# Antibody Fv interface with a DUF3237 family protein

The target is a DUF3237 family protein from Bacillales.

Target sequence: MPKLLYKISGRFVKIDEIGNIPGGERKNFHFMGDCEGEQLKGTLRGVDYALTKDGTVHIHIHELFTTDQGEKITIERNGHSLPSEDPDMILLEGTGRAGTGSSRLAWLNEVPIVWKAWINRKDVHFSAEVYHS

Starting Fv, numbered sequentially along each chain: VH: EVQLQESGPSLVKPSQTLSLTCSVTGDLVADYEWSWIRKFPGNKLEYMGYIDYDGNTYYHPSLKSRISITRDTSKNQYYLQLNSVTTEDTATYYCARAQLLYWGQGTSVTVSS VL: DIVLTQSPATLSVTPGDSVSLSCRASQSVDLDLHWYQQKSHESPRLLIKYALMLISGIPSRFSGSGSGTDFTLSINSVETEDFGMYFCQQTDSKPSTFGGGTKLEIK

This is the structural model for those sequences.
Amino acid sequence: MPKLLYKISGRFVKIDEIGNIPGGERKNFHFMGDCEGEQLKGTLRGVDYALTKDGTVHIHIHELFTTDQGEKITIERNGHSLPSEDPDMILLEGTGRAGTGSSRLAWLNEVPIVWKAWINRKDVHFSAEVYHS
Amino acid sequence: EVQLQESGPSLVKPSQTLSLTCSVTGDLVADYEWSWIRKFPGNKLEYMGYIDYDGNTYYHPSLKSRISITRDTSKNQYYLQLNSVTTEDTATYYCARAQLLYWGQGTSVTVSS
Amino acid sequence: DIVLTQSPATLSVTPGDSVSLSCRASQSVDLDLHWYQQKSHESPRLLIKYALMLISGIPSRFSGSGSGTDFTLSINSVETEDFGMYFCQQTDSKPSTFGGGTKLEIK
């Protein structure tokens, strides 16, 4: 069973509208969030280099998680959108990897992660959950 | 809840060493990065430095030759030592946890010739 | 060192007014700018982290905006407990630095 590592309460802060390129429509979504988890509590920020192709949003995220302890974790996530019954909601899922030089969190270097996210199109806020796979 | 409390002398003579203690409850000193900040007369704040969760330190360059930040994890305390003080070191000194969400109450230190 | 310039130095208002406090950095600090309140005889209190994110427990009348070099702390409908000093801090570059402060006082 996947174990929850942390939840993200986030918001979008800037969008780079690149437009149509070969392969789809590109937007870069800059975001920040608060993270709550048993061992992982802090603030994150990152960029989703999103590509929309054939109705599916493809996700590529680079983010920095700064823990309340002062530790730094780099996280790379990849994913895609899912069909949603609510036209105002975007559902996302994917995988990722974390890296850190922290001794306390060195186990994160060994662990693949999986994640889900929920975005309301009418809101700058989003929620996500990140799991140990 | 996390509480920080500074203690130490309120008066130090020029050329002496200022030594302050921050006592922490609610969190383990070993697990976090901890900072010292001071506020001069006239409301100027200066970030002095920190000791991180691995025990590594960072010091403001202007203080590097005379500052030391250490910790004693068995007492759940960390310390500021400032050598060769002058009247320009007169300030209120604060301890704080990383991200500066939690601050001590501050301790006023006067350096008087 | 990155210099943070806060303006105005003093802002005199009547409770119920809405105000904006400015912090300008000598070079870009991206979003690594934080806002603090300090009342007389108290420790600084973190209000806003990373330019935009309101700290839990801080009233929603406080908000932050800006990025890069120009930042604003806004207070909608100032209350009597809001009077005091306000400082900005950057954590983009070491050494971390603070602004000189804005005193918010009753008119």
């Amino acid at each position: 069973m996947p174990k929850l590592l942390y939840k993200i309460s986030g918001r979008f802060v800037k969008i780079d509208e690149i437009g149509n390129i070969p392969g789809g429509e590109r937007k870069n979504f800059h975001f920040m969030g608060d993270c709550e988890g048993e061992q992982l509590k802090g603030t994150l920020r990152g960029v989703d280099y999103a590509l929309t192709k054939d109705g599916t949003v493809h996700i590529h995220i680079h983010e920095l998680f700064t823990t309340d302890q002062g530790e730094k974790i780099t996280i790379e996530r990849n994913g895609h959108s899912l069909p949603s019954e609510d036209p105002d909601m975007i559902l996302l899922e994917g995988t990722g990897r974390a890296g850190t030089g922290s001794s306390r969190l060195a186990w994160l270097n060994e662990v693949p992660i999986v994640w889900k996210a929920w975005i309301n199109r009418k809101d700058v806020h989003f929620s996500a959950e990140v799991y140990h796979s | 809840e996390v509480q920080l409390q500074e203690s130490g002398p309120s008066l130090v003579k020029p050329s002496q060493t200022l030594s302050l203690t921050c006592s922490v409850t609610g969190d383990l000193v070993a697990d976090y990065e901890w900072s010292w900040i001071r506020k001069f007369p006239g409301n100027k704040l200066e970030y002095m430095g920190y000791i991180d969760y691995d025990g590594n330190t960072y010091y403001h360059p202007s203080l590097k030759s005379r500052i030391s930040i250490t910790r004693d994890t068995s007492k759940n305390q960390y310390y500021l030592q400032l050598n060769s003080v002058t009247t320009e070191d007169t300030a209120t000194y604060y301890c704080a946890r990383a991200q500066l969400l939690y601050w001590g109450q501050g301790t006023s230190v006067t350096v008087s010739s | 060192d990155i210099v943070l310039t806060q303006s105005p130095a003093t802002l005199s208002v009547t409770p119920g007014d809405s105000v904006s406090l400015s912090c300008r950095a000598s070079q870009s600090v991206d979003l690594d700018l934080h806002w603090y309140q300090q009342k007389s005889h108290e420790s600084p209190r973190l209000l806003i982290k990373y330019a935009l994110m309101l700290i839990s427990g801080i009233p929603s009348r406080f908000s932050g905006s800006g990025s890069g070099t120009d930042f604003t702390l806004s207070i909608n409908s100032v209350e009597t407990e809001d009077f005091g000093m306000y400082f900005c801090q950057q954590t983009d570059s070491k050494p971390s630095t603070f602004g000189g402060g804005t005193k918010l006082e009753i008119k």

All structures here are predicted, and the binding outcomes are computed from them rather than measured.

## CDR-L1 and the light-chain framework

The light-chain Leu31→Tyr mutant is predicted to bind more strongly than the starting design. Leu31 only grazes target Val13, Met32 and Arg45, whereas tyrosine rests against Val13 and Met32. The larger ring probably covers this nonpolar patch better. This mutant becomes the template, the best design so far, on which further substitutions are made.

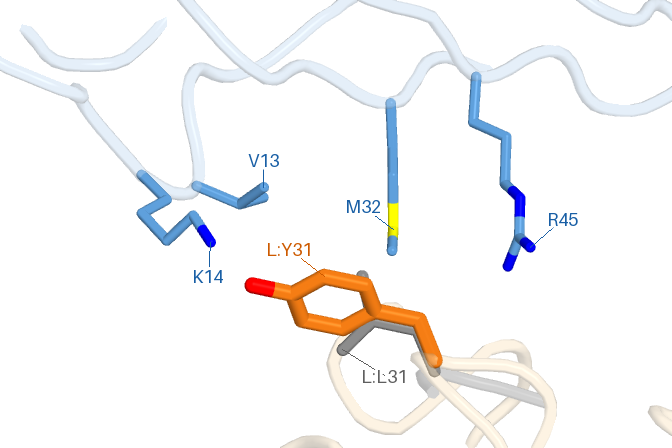
Light-chain Leu31→Tyr near target Val13, Lys14, Met32 and Arg45, with the old side chain gray, the new one orange and target residues blue. Dashes in these pictures mark polar contacts in a single prediction; only those that persist from model to model count as bonds in the text.

In this model, heavy-chain Tyr32→Glu/Glu33→Gln with light-chain Lys49→Leu appears to leave the Fv far worse at binding. In the template, Tyr32 lies against target Asp68 and Gln69, Glu33 hydrogen-bonds to Gln69 backbone to backbone, and Lys49 makes a salt bridge with target Asp34 and a hydrogen bond to Thr43. The mutant has no reliable pose, so its contacts are unknown. Leucine cannot replace lysine's bonds, and glutamate may be repelled by Asp68.

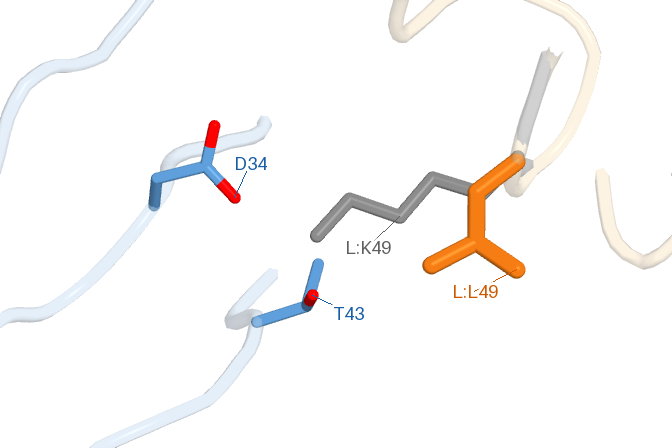
Light-chain Lys49→Leu, overlaid on the template's pose, beside target Asp34 and Thr43.

Against the template, heavy-chain Tyr32→Ser with light-chain Tyr31→Leu/Lys49→Arg is predicted to be much weaker. Ser32 keeps target Gln69 but loses Asp68, while Leu31 still meets Val13 and Met32. Arg49 touches Thr43 but makes neither of lysine's polar bonds, which suggests that positive charge alone is insufficient there.

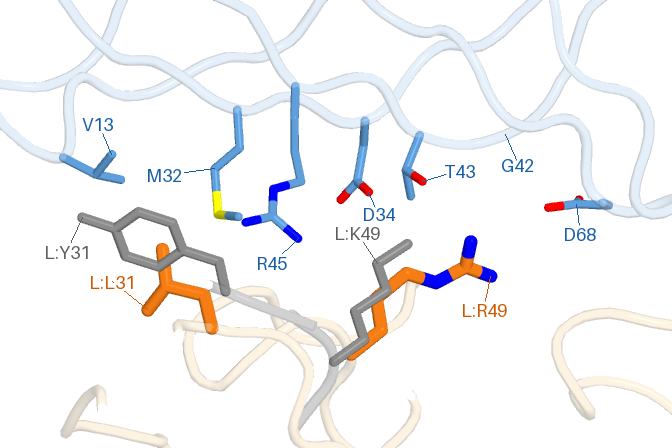
Light-chain Tyr31→Leu/Lys49→Arg with target Val13, Met32, Asp34, Thr43 and Arg45.

Per the model, light-chain Lys49→Ser probably impairs recognition severely. No dependable pose emerges. Serine is short and uncharged, so it presumably cannot reproduce the bonds to target Asp34 and Thr43. As a lone substitution, it shows how much the prediction depends on this framework lysine.

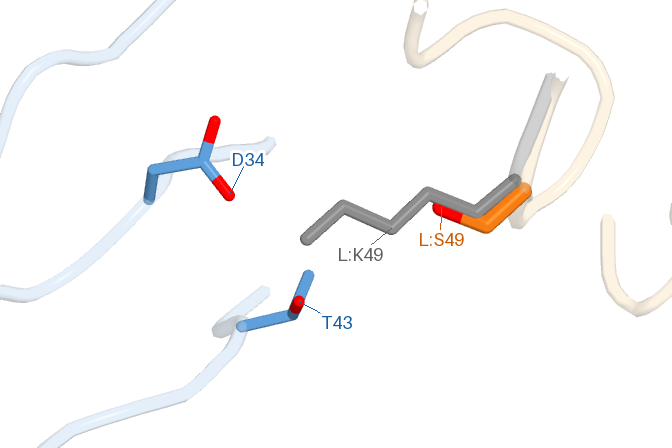
Light-chain Lys49→Ser, overlaid on the template's pose, beside target Asp34 and Thr43.

## Heavy-chain loops and target Asp68–Glu71

If we introduce heavy-chain Tyr32→Asn/Ala98→His with light-chain Leu52→Phe, we see much looser predicted binding. His98 presses on target Asp68, Gln69 and Gly70, which alanine hardly reaches, and Phe52 extends from target Val13 to Arg11 and Met32. Asn32, however, loses target Asp68. The added contacts may fail to offset the missing tyrosine ring, or may themselves crowd the interface.

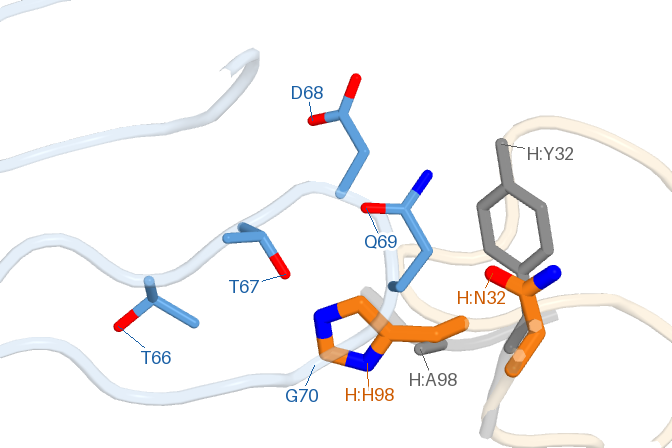
Heavy-chain Tyr32→Asn/Ala98→His beside target Thr66 through Gly70.

With heavy-chain Glu33→Gln/Tyr53→Leu and light-chain Lys94→Glu in place, the Fv is predicted to outbind the template. Gln33 keeps the backbone hydrogen bond to target Gln69. Leu53 sits against target Gln69 and Glu71, where tyrosine met Gly70, Glu71 and Ser102, and heavy-chain Asp54 gains a hydrogen bond to target Ser103. Position 94 has no stable contact in either form. Removing a negative charge near an acidic stretch may help, but no substitution is isolated. All three pass into the template.

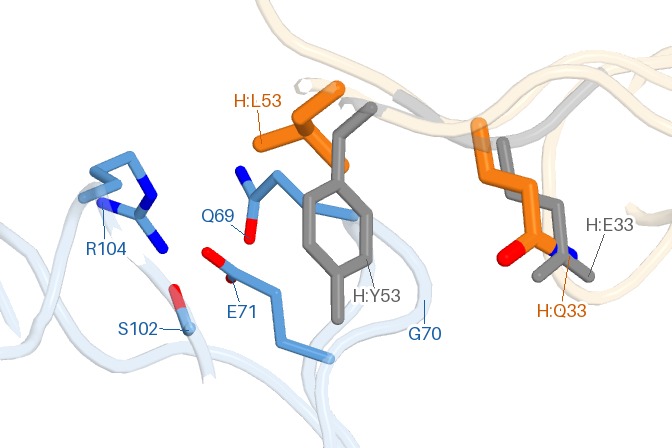
Heavy-chain Glu33→Gln/Tyr53→Leu with target Gln69, Gly70, Glu71, Ser102 and Arg104.

## Light-chain loops and the periphery

The mutant carrying heavy-chain Tyr32→Val and light-chain Asp30→Ser/Tyr50→Thr is predicted to bind far less strongly than the template. Val32 loses target Asp68, Ser30 cannot sustain the salt bridge with target Arg45, and Thr50 keeps target Met32 but loses Thr43. A new hydrogen bond from heavy-chain Arg97 to the target Asp68 backbone apparently does not compensate.

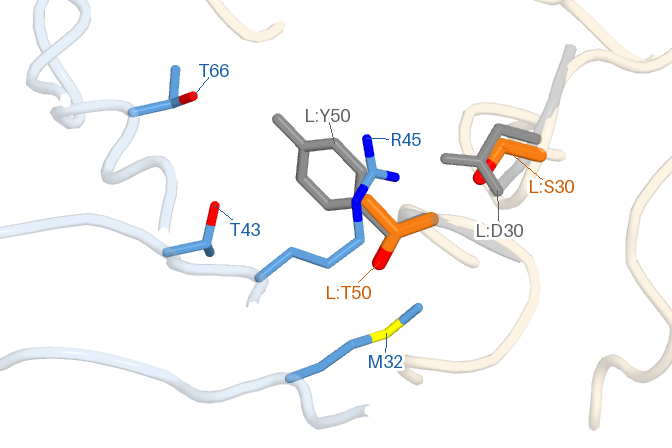
Light-chain Asp30→Ser/Tyr50→Thr with target Met32, Thr43, Arg45 and Thr66.

Light-chain Leu52→Asn appears, in the model, to make the Fv a much poorer binder. Leucine nestles against target Val13 and Met32, which the similarly sized but polar asparagine only brushes. Light-chain Lys49 also loses its bonds to target Asp34 and Thr43, and light-chain Tyr50 shifts from Thr43 to Arg45. Leucine's nonpolar fit may therefore help seat its neighbors.

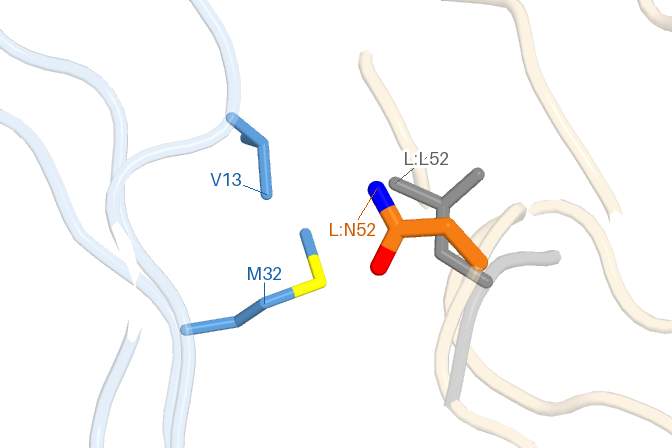
Light-chain Leu52→Asn beside target Val13 and Met32.

Heavy-chain Trp34→Arg with light-chain Ile55→Val/Asp92→Asn, compared with the template, is computed to be stronger. None of these positions holds a lasting contact with the target before or after, so the contacts do not explain the gain. This mutant becomes the template.

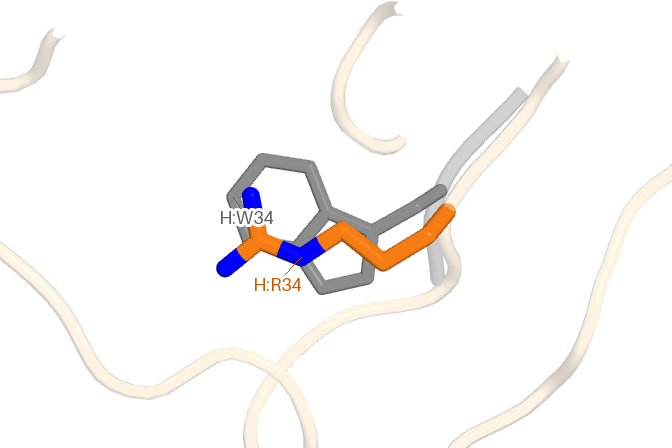
Heavy-chain Trp34→Arg, with no target residue close enough to be drawn.

According to the model, heavy-chain Tyr32→Asn with light-chain Tyr31→Ile/Tyr50→Trp probably harms recognition greatly. Asn32 again loses target Asp68, and Ile31 leaves target Met32 for Arg45. Trp50 spreads beyond target Thr43 to Met32 and Arg45, but this wider coverage does not rescue the combination.

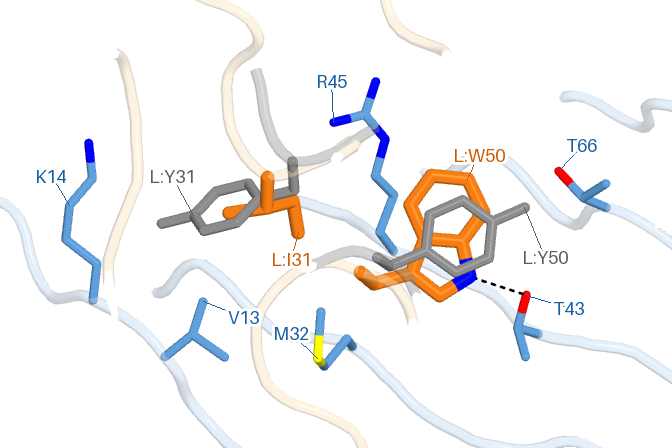
Light-chain Tyr31→Ile/Tyr50→Trp with target Val13, Lys14, Met32, Thr43, Arg45 and Thr66.

## CDR-H3 and the CDR-L2 region

Introducing heavy-chain Ala98→Trp with light-chain Lys49→Trp/Leu52→Val gives far looser computed binding. Ala98 contacts only target Gln69, while tryptophan adds Thr66, Asp68, Gly70 and a hydrogen bond to the Thr67 backbone. Trp49 touches target Thr43 without lysine's polar bonds, and Val52 trades target Val13 and Met32 for a backbone hydrogen bond to Arg11. Given the serine result, losing Lys49 could by itself account for the drop.

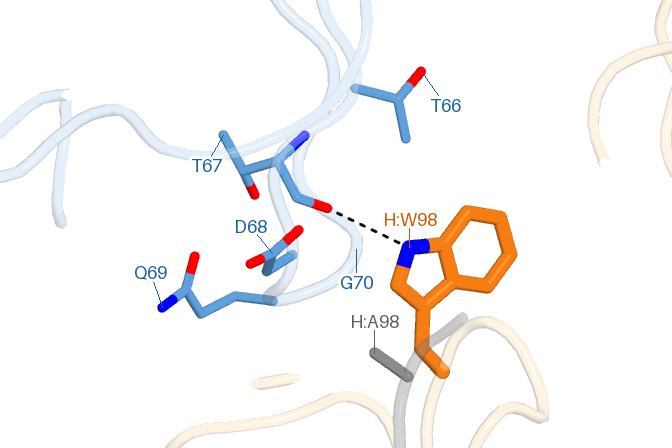
Heavy-chain Ala98→Trp beside target Thr66 through Gly70.

With heavy-chain Leu53→Ala and light-chain Tyr50→Gly/Leu52→Tyr, the Fv is predicted to underperform the template by a wide margin. Ala53 loses target Glu71 and scarcely reaches Gln69. Gly50 gives up target Thr43, and light-chain Lys49 loses its hydrogen bond to that residue. Tyr52 keeps target Val13 and Met32 and adds Arg11, but the two truncations probably leave gaps on both sides of the interface.

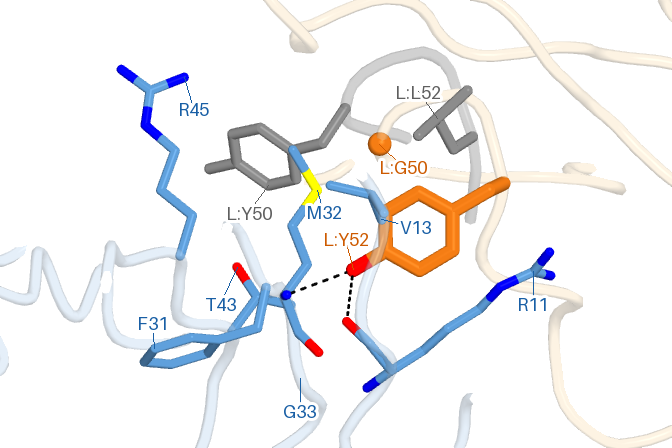
Light-chain Tyr50→Gly/Leu52→Tyr with target Arg11, Val13, Met32, Thr43 and Arg45.

The light-chain Asp30→Thr/Tyr50→Leu/Met53→Lys mutant is expected to bind less strongly than the template. Thr30 loses the salt bridge to target Arg45, and Leu50 moves from target Thr43 to Met32. Lys53 keeps methionine's contact with Met32, drops Gly33 and Thr43, and pairs with target Asp34, while light-chain Lys49 loses its bonds. The new salt bridge thus seems to replace the old one rather than add to it.

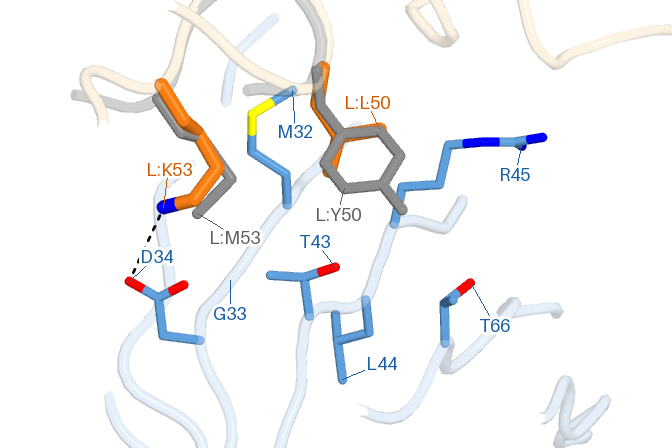
Light-chain Tyr50→Leu/Met53→Lys with target Met32, Gly33, Asp34, Thr43 and Arg45.

In this model, heavy-chain Asp54→Asn/Ala98→Asn with light-chain Leu52→Tyr appears to leave the Fv worse at binding. Asn54 loses the hydrogen bond to target Ser103, perhaps because an amide is a weaker acceptor than a carboxylate. Asn98 bonds to the target Asp68 backbone, but heavy-chain Gln99 loses its contact with Asp68. Tyr52 meets the same target Val13 and Met32 as leucine.

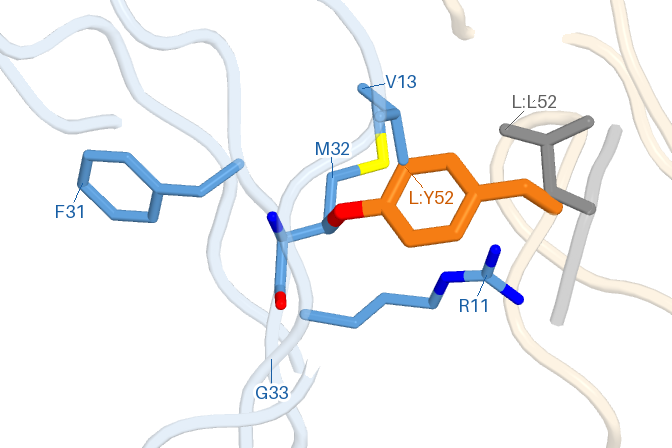
Light-chain Leu52→Tyr with target Arg11, Val13, Phe31, Met32 and Gly33.

Relative to the template, heavy-chain Gln33→Leu/Ala98→Ser with light-chain Tyr31→Lys is predicted to be far weaker. Leu33 preserves the backbone bond to target Gln69. Ser98 exchanges contact with Gln69 for a hydrogen bond to the target Asp68 backbone, and heavy-chain Gln99 again loses Asp68. Lys31 leaves target Met32 and only skims Val13, plausibly because a charged side chain suits that patch poorly.

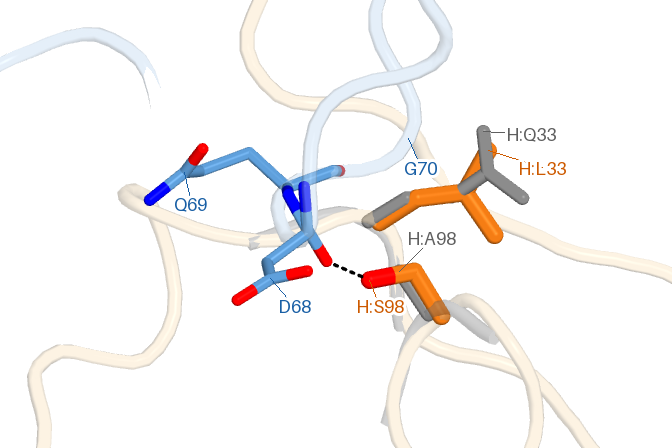
Heavy-chain Gln33→Leu/Ala98→Ser beside target Asp68, Gln69 and Gly70.

## The whole interface

The best design carries heavy-chain Glu33→Gln/Trp34→Arg/Tyr53→Leu and light-chain Leu31→Tyr/Ile55→Val/Asp92→Asn/Lys94→Glu. It is predicted to bind far better than the starting Fv, with a confidently modelled interface.

Final sequence: VH: EVQLQESGPSLVKPSQTLSLTCSVTGDLVADYQRSWIRKFPGNKLEYMGYIDLDGNTYYHPSLKSRISITRDTSKNQYYLQLNSVTTEDTATYYCARAQLLYWGQGTSVTVSS VL: DIVLTQSPATLSVTPGDSVSLSCRASQSVDYDLHWYQQKSHESPRLLIKYALMLVSGIPSRFSGSGSGTDFTLSINSVETEDFGMYFCQQTNSEPSTFGGGTKLEIK

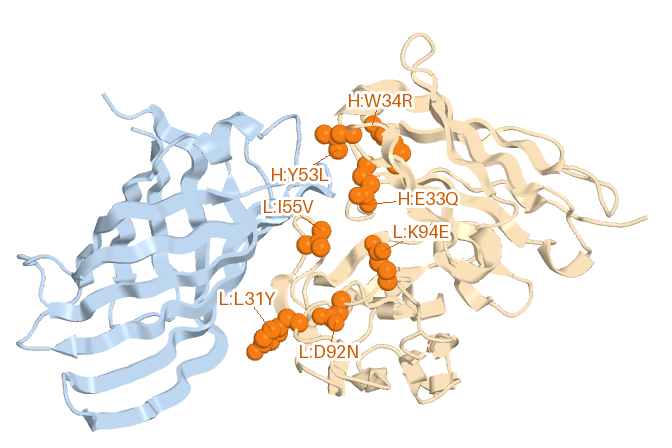
The final complex, with the target pale blue, the Fv pale orange and side chains that differ from the start as orange spheres.

On the light-chain side, the predictions favor Lys49 to engage target Asp34 and Thr43, nonpolar Leu52 against target Val13 and Met32, and Tyr31 over that same patch. These preferences have the firmest support, because each was tested by a lone substitution. Light-chain Tyr50 and Met53 cover target Thr43, and light-chain Asp30 and Asp32 supply negative charge to target Arg45.

On the heavy-chain side, the predictions favor the Tyr32 ring across target Asp68 and Gln69, a backbone hydrogen bond from position 33 to Gln69, Leu53 against Gln69 and Glu71, and Asp54 at target Ser103. A small Ala98 is favored too, with its neighbor Gln99 touching target Asp68. These preferences rest on combined substitutions and are less certain.

The predictions argue against replacing light-chain Lys49, even with arginine, putting asparagine at light-chain 52, shrinking heavy-chain Tyr32 or light-chain Tyr50, and neutralizing light-chain Asp30. Extra contacts from bulkier residues at heavy-chain 98 or light-chain 50 and 52 never accompany a predicted gain in these mutants, so preserving the existing charge pairs and nonpolar fit appears to matter more than enlarging the interface.